# A nanobody on the surface of RegX3

Picture a surface with an exposed strand at one edge, a largely hydrophobic helical patch beside it, and the end of the chain beyond. This is what our nanobody covers on sensory transduction protein RegX3, from Actinomycetota.

Here is the target sequence: MNGDTITLPLKEFDLLEYLMRNSGRVLTRGQLIDRVWGADYVGDTKTLDVHVKRLRSKIEADPANPVHLVTVRGLGYKLEG

And the starting nanobody: EVQLVESGGGVVQPGGSLRLSCAASGSTGSFIFMYWYRQAAGIERELIATILHTGEAHYVDSVKGRFTISRDNSENTMYLQMNSLRAEDTGLYYCAALILVGRLLTYYWGQGTLVTVSS

Here is the predicted structure of the unmutated complex.
């Protein structure tokens, strides 16, 4: 609660930091994958969705109804206030 | 360690205005979100406004158009300007902050400041 601290795994930190730098803008799945996993990433893109879910569990009051880290259907994700 | 201290609460007539402040002190880091919550007697704490580190703000419908959240760029201080106050706005108002230092993510709460709209 007050002063509760969590260490972000490296990929979750990279994801959050990139979203913060681009607050208010939709970042596409490709942009997010390229930035966090690299432009030559060829693995399962569901890794993005898993990391978004994990990040929501840490920054959203109700992760099932996100208000900060939102999905933009067909495009990607956005960090908003 | 960060401490959040609210101020500016008081008693006001319906239709009146108040300005709440939330001063943050302690270790520095990147504020991801700062929040105002309120709690009326017998009801769970309600998020009412959020501000990102960029100054972008979000409001719940019940306060939209009446309340304005803002942030002093030179200080770790957040404000809530409350206009056109109603009896339903009576409650204890809390600030909160989500802060990132390196990879450490920490959530802080203030102790609250009381707003009473008399009528």
């Amino acid at each position: 609660m007050n002063g509760d601290t969590i260490t972000l795994p490296l990929k979750e930190f990279d994801l959050l930091e990139y979203l913060m730098r681009n607050s208010g803008r939709v970042l596409t799945r490709g942009q997010l994958i390229d930035r966090v996993w690299g432009a030559d990433y060829v693995g399962d893109t569901k890794t993005l969705d898993v990391h978004v879910k994990r990040l929501r569990s840490k920054i959203e009051a109700d992760p099932a109804n996100p208000v900060h880290l939102v999905t933009v259907r067909g495009l990607g994700y956005k960090l908003e206030g | 360690e960060v401490q959040l201290v609210e101020s500016g609460g008081g008693v006001v007539q319906p239709g009146g205005s108040l300005r709440l402040s939330c001063a943050a002190s302690g270790s520095t880091g990147s504020f991801i979100f700062m929040y105002w919550y309120r709690q009326a007697a017998g009801i769970e704490r309600e998020l009412i406004a959020t501000i990102l580190h960029t100054g972008e703000a979000h409001y719940v419908d019940s306060v939209k158009g009446r309340f304005t959240i803002s942030r002093d760029n030179s200080e770790n201080t957040m404000y809530l300007q409350m206009n056109s106050l109603r009896a339903e706005d009576t409650g204890l108002y809390y600030c909160a902050a989500l802060i990132l230092v390196g990879r450490l993510l920490t959530y802080y709460w203030g102790q609250g400041t009381l707003v009473t709209v008399s009528s």

Every structure, and every gain, loss or tie, is a computational estimate rather than a measurement. Numbering runs sequentially along each chain, with no antibody scheme, and residues are the nanobody's unless marked as the target's. Each variant is built on, and compared with, the baseline: our best design so far.

## Variant 1

We begin in CDR3 with p.Arg103Phe + p.Thr106His. Arg103 lies against target Thr7, Leu10 and Phe13 and hydrogen-bonds to the backbone of target Leu8. Thr106 hydrogen-bonds to target Thr5.

Predicted binding is weaker. The variant cannot be placed reliably, so lost side-chain hydrogen bonds are only a possible cause.

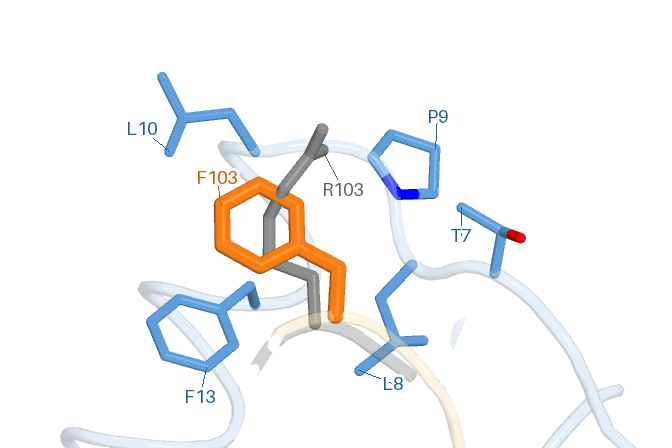
Here is p.Arg103Phe near target Leu8 and Phe13, with the old side chain gray, the new one orange and target residues blue. These views use one predicted model apiece and draw its polar contacts as dashes; the discussion ignores those that don't recur across predictions.

## Variant 2

Next comes p.His58Asp + p.Leu98Tyr + p.Arg103Phe + p.Tyr107Phe. Beyond Arg103, this involves His58 against target Gly81, Leu98 against target Ile59, and Tyr107, whose backbone pairs with target Gly3 and Asp4.

It scores far below the baseline. Without a trustworthy structure, we cannot divide the blame.

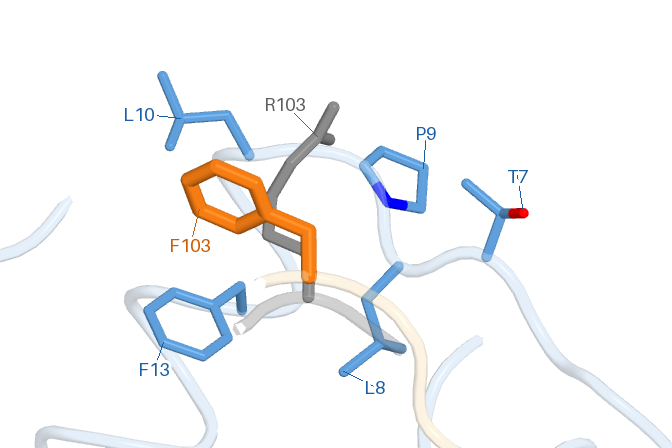
We see p.Arg103Phe beside target Thr7, Leu10 and Phe13.

## Variant 3

Consider p.Phe33Leu + p.Thr50Tyr + p.Arg103Ser + p.Tyr107Phe. Phe33, in CDR1, nestles against target Ile59, His68 and Leu79, and Thr50, in CDR2, meets the same histidine. Arg103 and Tyr107 flank the pairing with the target's strand.

The set is predicted to destabilize the complex greatly. No dependable binding geometry emerges to tell us why.

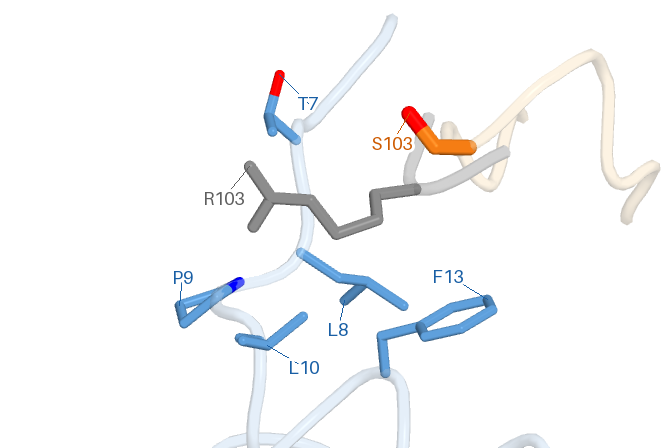
Laid onto the baseline's pose, p.Arg103Ser appears near target Leu8 and Phe13.

## Variant 4

Now take p.His53Ile + p.Leu105Gln. His53, in CDR2, touches target Met20 and hydrogen-bonds to its backbone. Leu105, in CDR3, pairs with target Ile6 and rests on target Leu8 and Lys58.

Predicted binding is much weaker. The placement is uncertain, but polar glutamine may be a poor match for leucine's greasy surroundings.

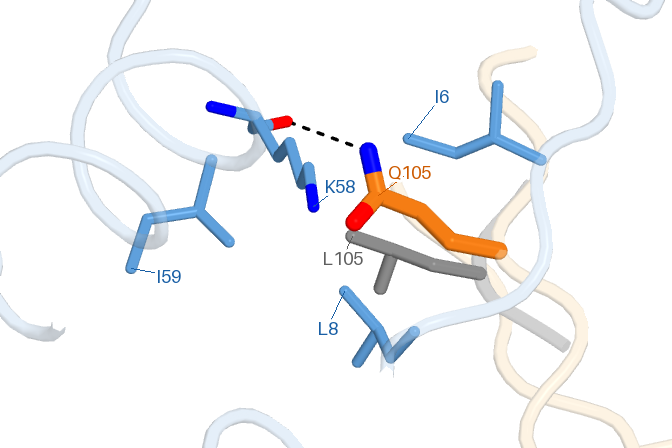
Target Ile6, Leu8, Lys58 and Ile59 surround p.Leu105Gln.

## Variant 5

What about p.Glu56Ser + p.Thr106Ser? Glu56, in CDR2, sits near another negative charge, target Glu80, while Thr106 contacts target Gly3 and Thr5.

The variant scores about level, and we keep the starting design. Ser56 only grazes target Gly81, Ser106 retains the hydrogen bond to target Thr5, and Tyr107 gains one to the backbone of target Lys58. Removing the like charge brings no evident benefit in this pairing.

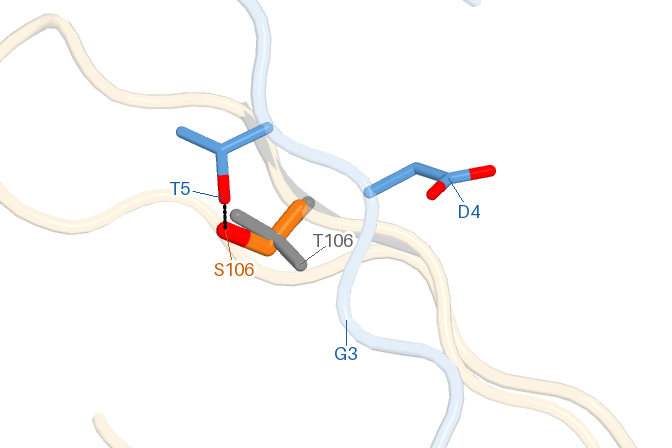
This view shows p.Thr106Ser with target Gly3, Asp4 and Thr5.

## Variant 6

We turn to p.Thr54Asp + p.Glu56Ser + p.His58Tyr + p.Leu98Lys. In CDR2, Thr54 brushes target Ser23, Glu56 neighbors target Glu80, and His58 meets target Gly81. In CDR3, Leu98 leans on target Ile59.

This scores far above the baseline and replaces it. Asp54 hydrogen-bonds to target Ser23, and Ser56 to the backbone of target Gly81. Tyr58 pairs its backbone with that glycine and touches target Val67. Lys98 stays against target Ile59 and bonds to its backbone. The added polar network probably helps, though no single mutation can claim the gain.

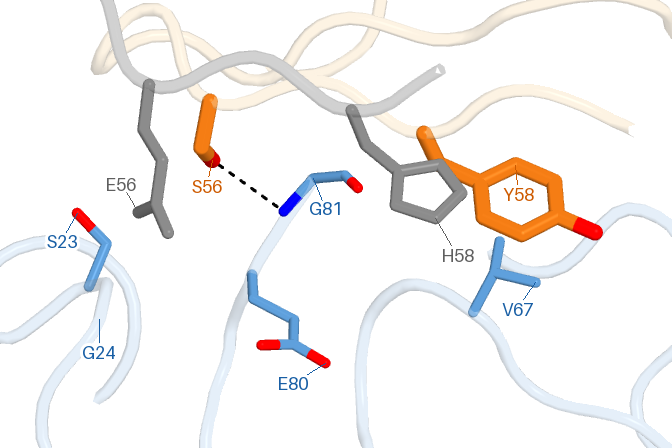
Here p.Glu56Ser + p.His58Tyr appears with target Val67, Glu80 and Gly81.

## Variant 7

On that new baseline comes p.Leu105Ile + p.Tyr108Gln. Leu105 contacts target Ile6 and Leu8, and Tyr108 covers target Asn2 and Gly3.

The pair is predicted to destabilize the complex. Ile105 keeps its backbone bond but loses the packing against target Ile6, Gln108 hardly reaches the target, and several CDR2 contacts disappear. Looser packing is a plausible cause.

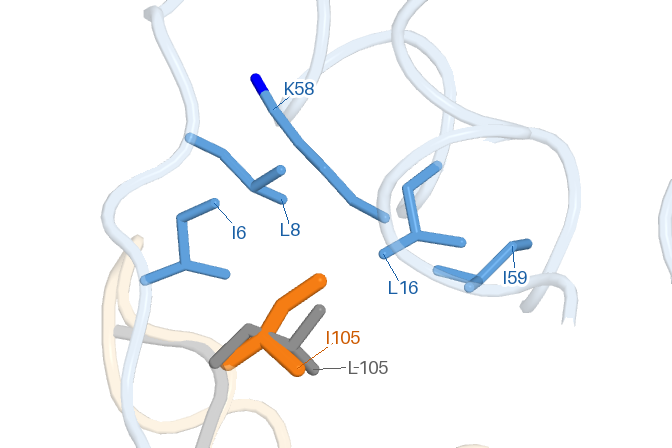
We see p.Leu105Ile among target Ile6, Leu8 and Leu16.

## Variant 8

With p.Phe33Asp + p.Arg103His, we replace the ring against target Ile59, His68 and Leu79, and the arginine beside target Leu8 and Phe13.

Predicted binding is far weaker. There is no reliable structure, although placing a charge on a largely hydrophobic patch is likely to be costly.

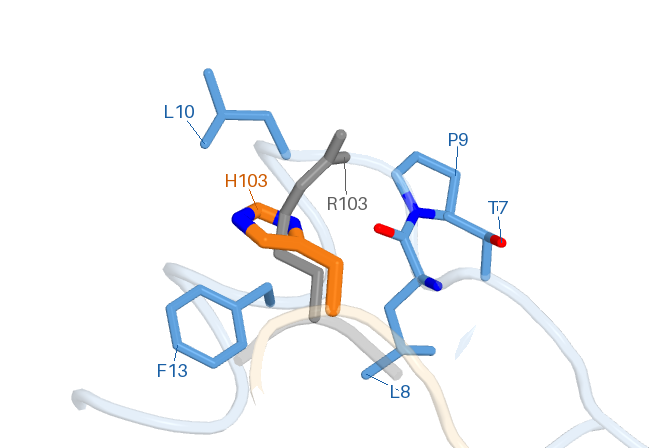
Target Leu8, Leu10 and Phe13 frame p.Arg103His.

## Variant 9

In p.Phe33Asn + p.Thr106Leu, that same ring changes along with the threonine bonded to target Thr5.

The variant scores far below the baseline. Its position is again uncertain, but asparagine lacks the ring's nonpolar surface and leucine lacks a hydroxyl, so either could matter.

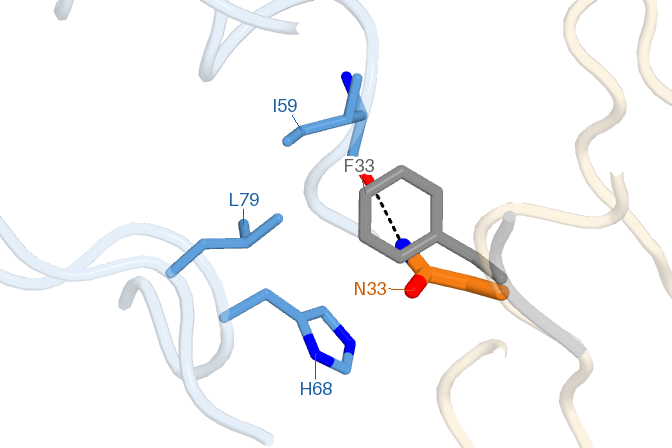
This is p.Phe33Asn beside target Ile59, His68 and Leu79.

## Variant 10

Next, p.Phe33Leu + p.Thr50Gln changes two residues that both touch target His68.

Together they are predicted to destabilize the complex severely. Gln50 gains a hydrogen bond to that histidine, but Leu33 no longer reaches target Leu79, and Asp54 and Tyr58 lose their hydrogen bonds. Leucine may be too small, or glutamine may displace CDR2.

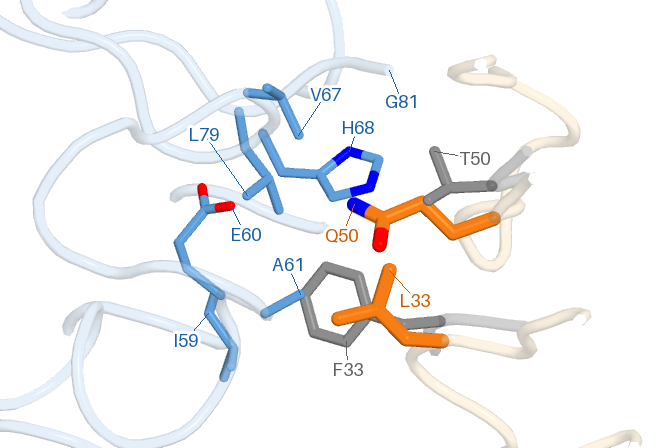
We see p.Phe33Leu + p.Thr50Gln around target Ile59, His68 and Leu79.

## Variant 11

Now consider p.Thr106Ser + p.Tyr107Gly. Thr106 bonds to target Thr5. Besides its backbone pairing, Tyr107 touches target Ile6 and hydrogen-bonds to the backbone of target Lys58.

Predicted binding is essentially unchanged, and the baseline stays. The tyrosine's side-chain contacts vanish, yet Gly107 still pairs with target Gly3 and Asp4, and Ser106 still bonds to target Thr5. Position 107 seems to work mainly through its backbone.

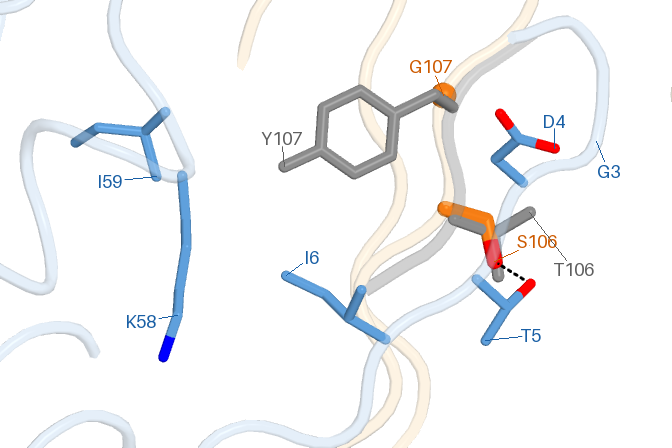
Here p.Thr106Ser + p.Tyr107Gly lies along target Gly3 through Ile6.

## Variant 12

Take p.His53Trp + p.Leu100Tyr. His53 contacts target Met20, while Leu100, in CDR3, rests on target Phe13.

This scores far below the baseline. Both new rings touch target Met20, Tyr100 also meets target Phe13, and position 53 loses its hydrogen bond. Crowding around the methionine is conceivable, but the contacts do not explain so large a drop.

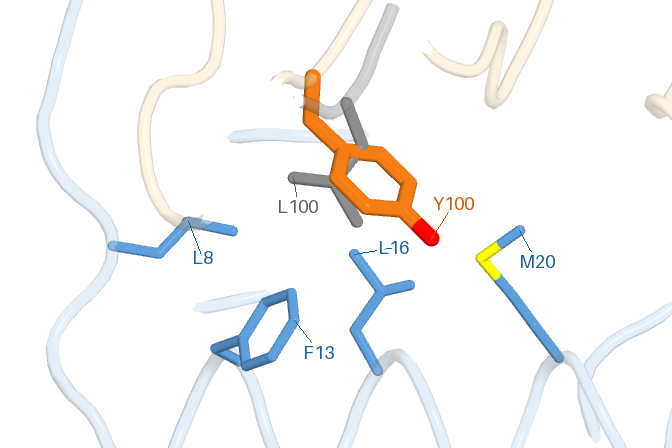
Target Phe13, Leu16 and Met20 accompany p.Leu100Tyr.

## Variant 13

Here we have p.Ile32Val + p.Arg103Ile + p.Leu104His + p.Leu105Ile. Ile32, in CDR1, touches target Met20. The others run along target Thr5 through Leu8, with Arg103 extending to target Leu10 and Phe13.

Predicted binding is much weaker. Val32 keeps its contact, backbone pairing survives, and His104 adds a hydrogen bond to target Thr7. However, Ile103 loses target Leu10 and the side-chain bond to target Leu8, while Ile105 loses packing against target Ile6. That last loss echoes variant 7, suggesting that leucine's shape fits position 105 better.

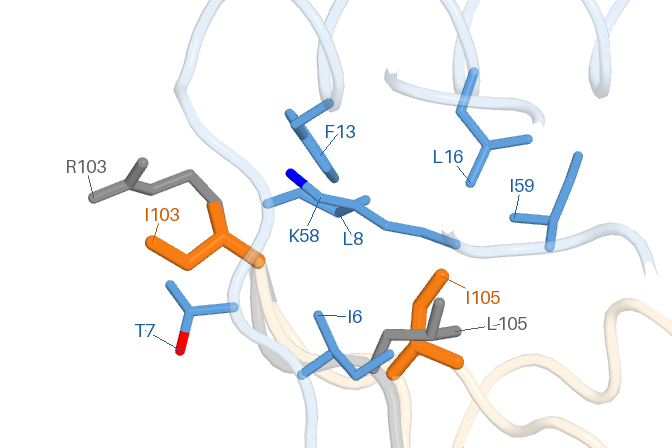
We see p.Arg103Ile + p.Leu105Ile with target Ile6, Leu8 and Phe13.

## Variant 14

What happens with p.His53Phe + p.Tyr107Thr? Both old side chains hydrogen-bond to backbone, His53 at target Met20 and Tyr107 at target Lys58.

The pair is predicted to stabilize the complex, and both mutations join the baseline. Those bonds go, but Phe53 lies against target Met20 and Ser23, and Thr107 keeps its backbone pairing with target Asp4. The phenyl ring's packing may outweigh the losses, though its effect is not isolated.

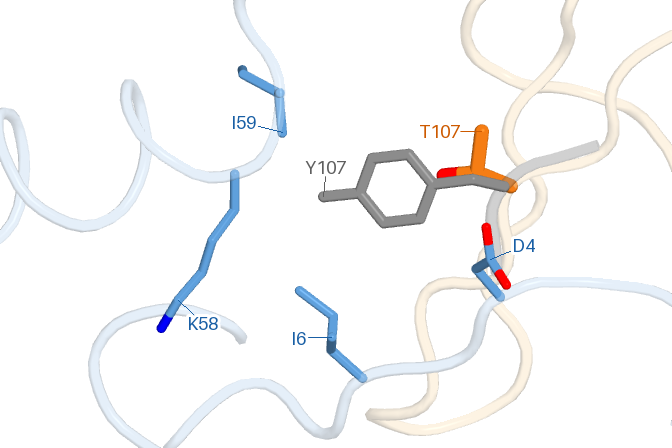
This view shows p.Tyr107Thr near target Asp4, Ile6 and Lys58.

## Variant 15

Within CDR2, we have p.Leu52Ile + p.Ala57Thr. Leu52 spans target Leu79, Glu80 and Gly81, and Ala57 just skims that glycine.

Predicted binding is stronger, so we carry both forward. Ile52 gives up target Leu79, which Phe53 now reaches, and Tyr35 gains a hydrogen bond to target His68. Thr57 remains peripheral. The benefit may come indirectly, from neighbors settling differently.

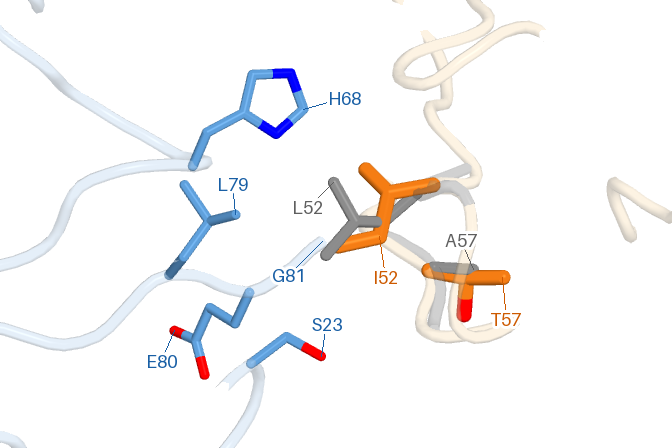
Here p.Leu52Ile + p.Ala57Thr sits by target Leu79, Glu80 and Gly81.

## Variant 16

Back in CDR3, consider p.Gly102Ile + p.Arg103Leu. Gly102 scarcely meets target Phe13, while Arg103 contacts target Thr7, Leu8, Leu10 and Phe13.

The variant roughly ties with the baseline and is not kept. Ile102 adds little contact, and Leu103 retains only the backbone bond to target Leu8 and packing against target Phe13. Arginine therefore looks replaceable, at least beside Ile102.

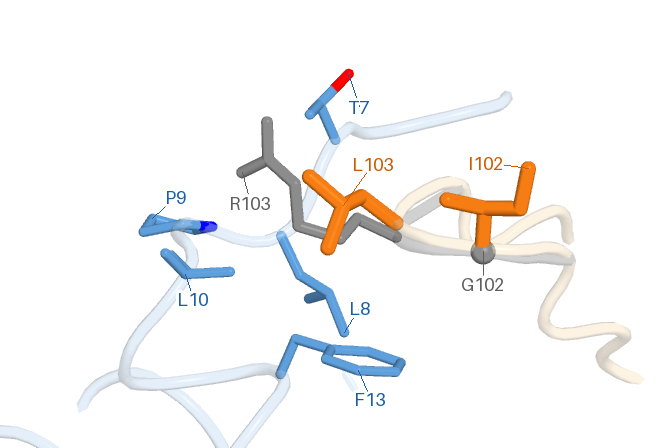
Target Leu8, Leu10 and Phe13 appear with p.Gly102Ile + p.Arg103Leu.

## What this surface asks of a binder

The best design is variant 15, which also carries the mutations of variants 6 and 14. Its predicted binding is far stronger than the starting nanobody's, and its interface is modelled with confidence.

Its sequence is: EVQLVESGGGVVQPGGSLRLSCAASGSTGSFIFMYWYRQAAGIERELIATIIFDGSTYYVDSVKGRFTISRDNSENTMYLQMNSLRAEDTGLYYCAAKILVGRLLTTYWGQGTLVTVSS

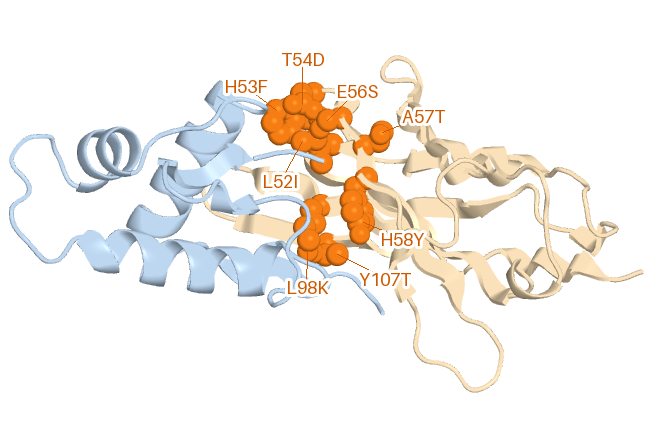
The whole final complex shows the target in pale blue, the nanobody in pale orange, and side chains that differ from the start as orange spheres.

First, the predictions favor a CDR3 whose backbone, at positions 103, 105 and 107, pairs with target Leu8, Ile6 and Asp4. They favor leucine at 105 and a small hydroxyl side chain at 106, while 107 tolerates much smaller residues than tyrosine. Position 103 accepts arginine or, beside Ile102, leucine.

Second, they favor a hydrophobic center: Phe33 against target Ile59, His68 and Leu79, Phe53 against target Met20, and Leu100 against target Phe13. Around it go polar partners, with Asp54 for target Ser23, Ser56 and Tyr58 for target Gly81, and Lys98 stretching along target Ile59.

Because the mutations always come in groups, the cautions are tentative. The predictions argue against smaller or polar replacements for Phe33, glutamine or isoleucine at 105, and enlarging positions 53 and 100 together.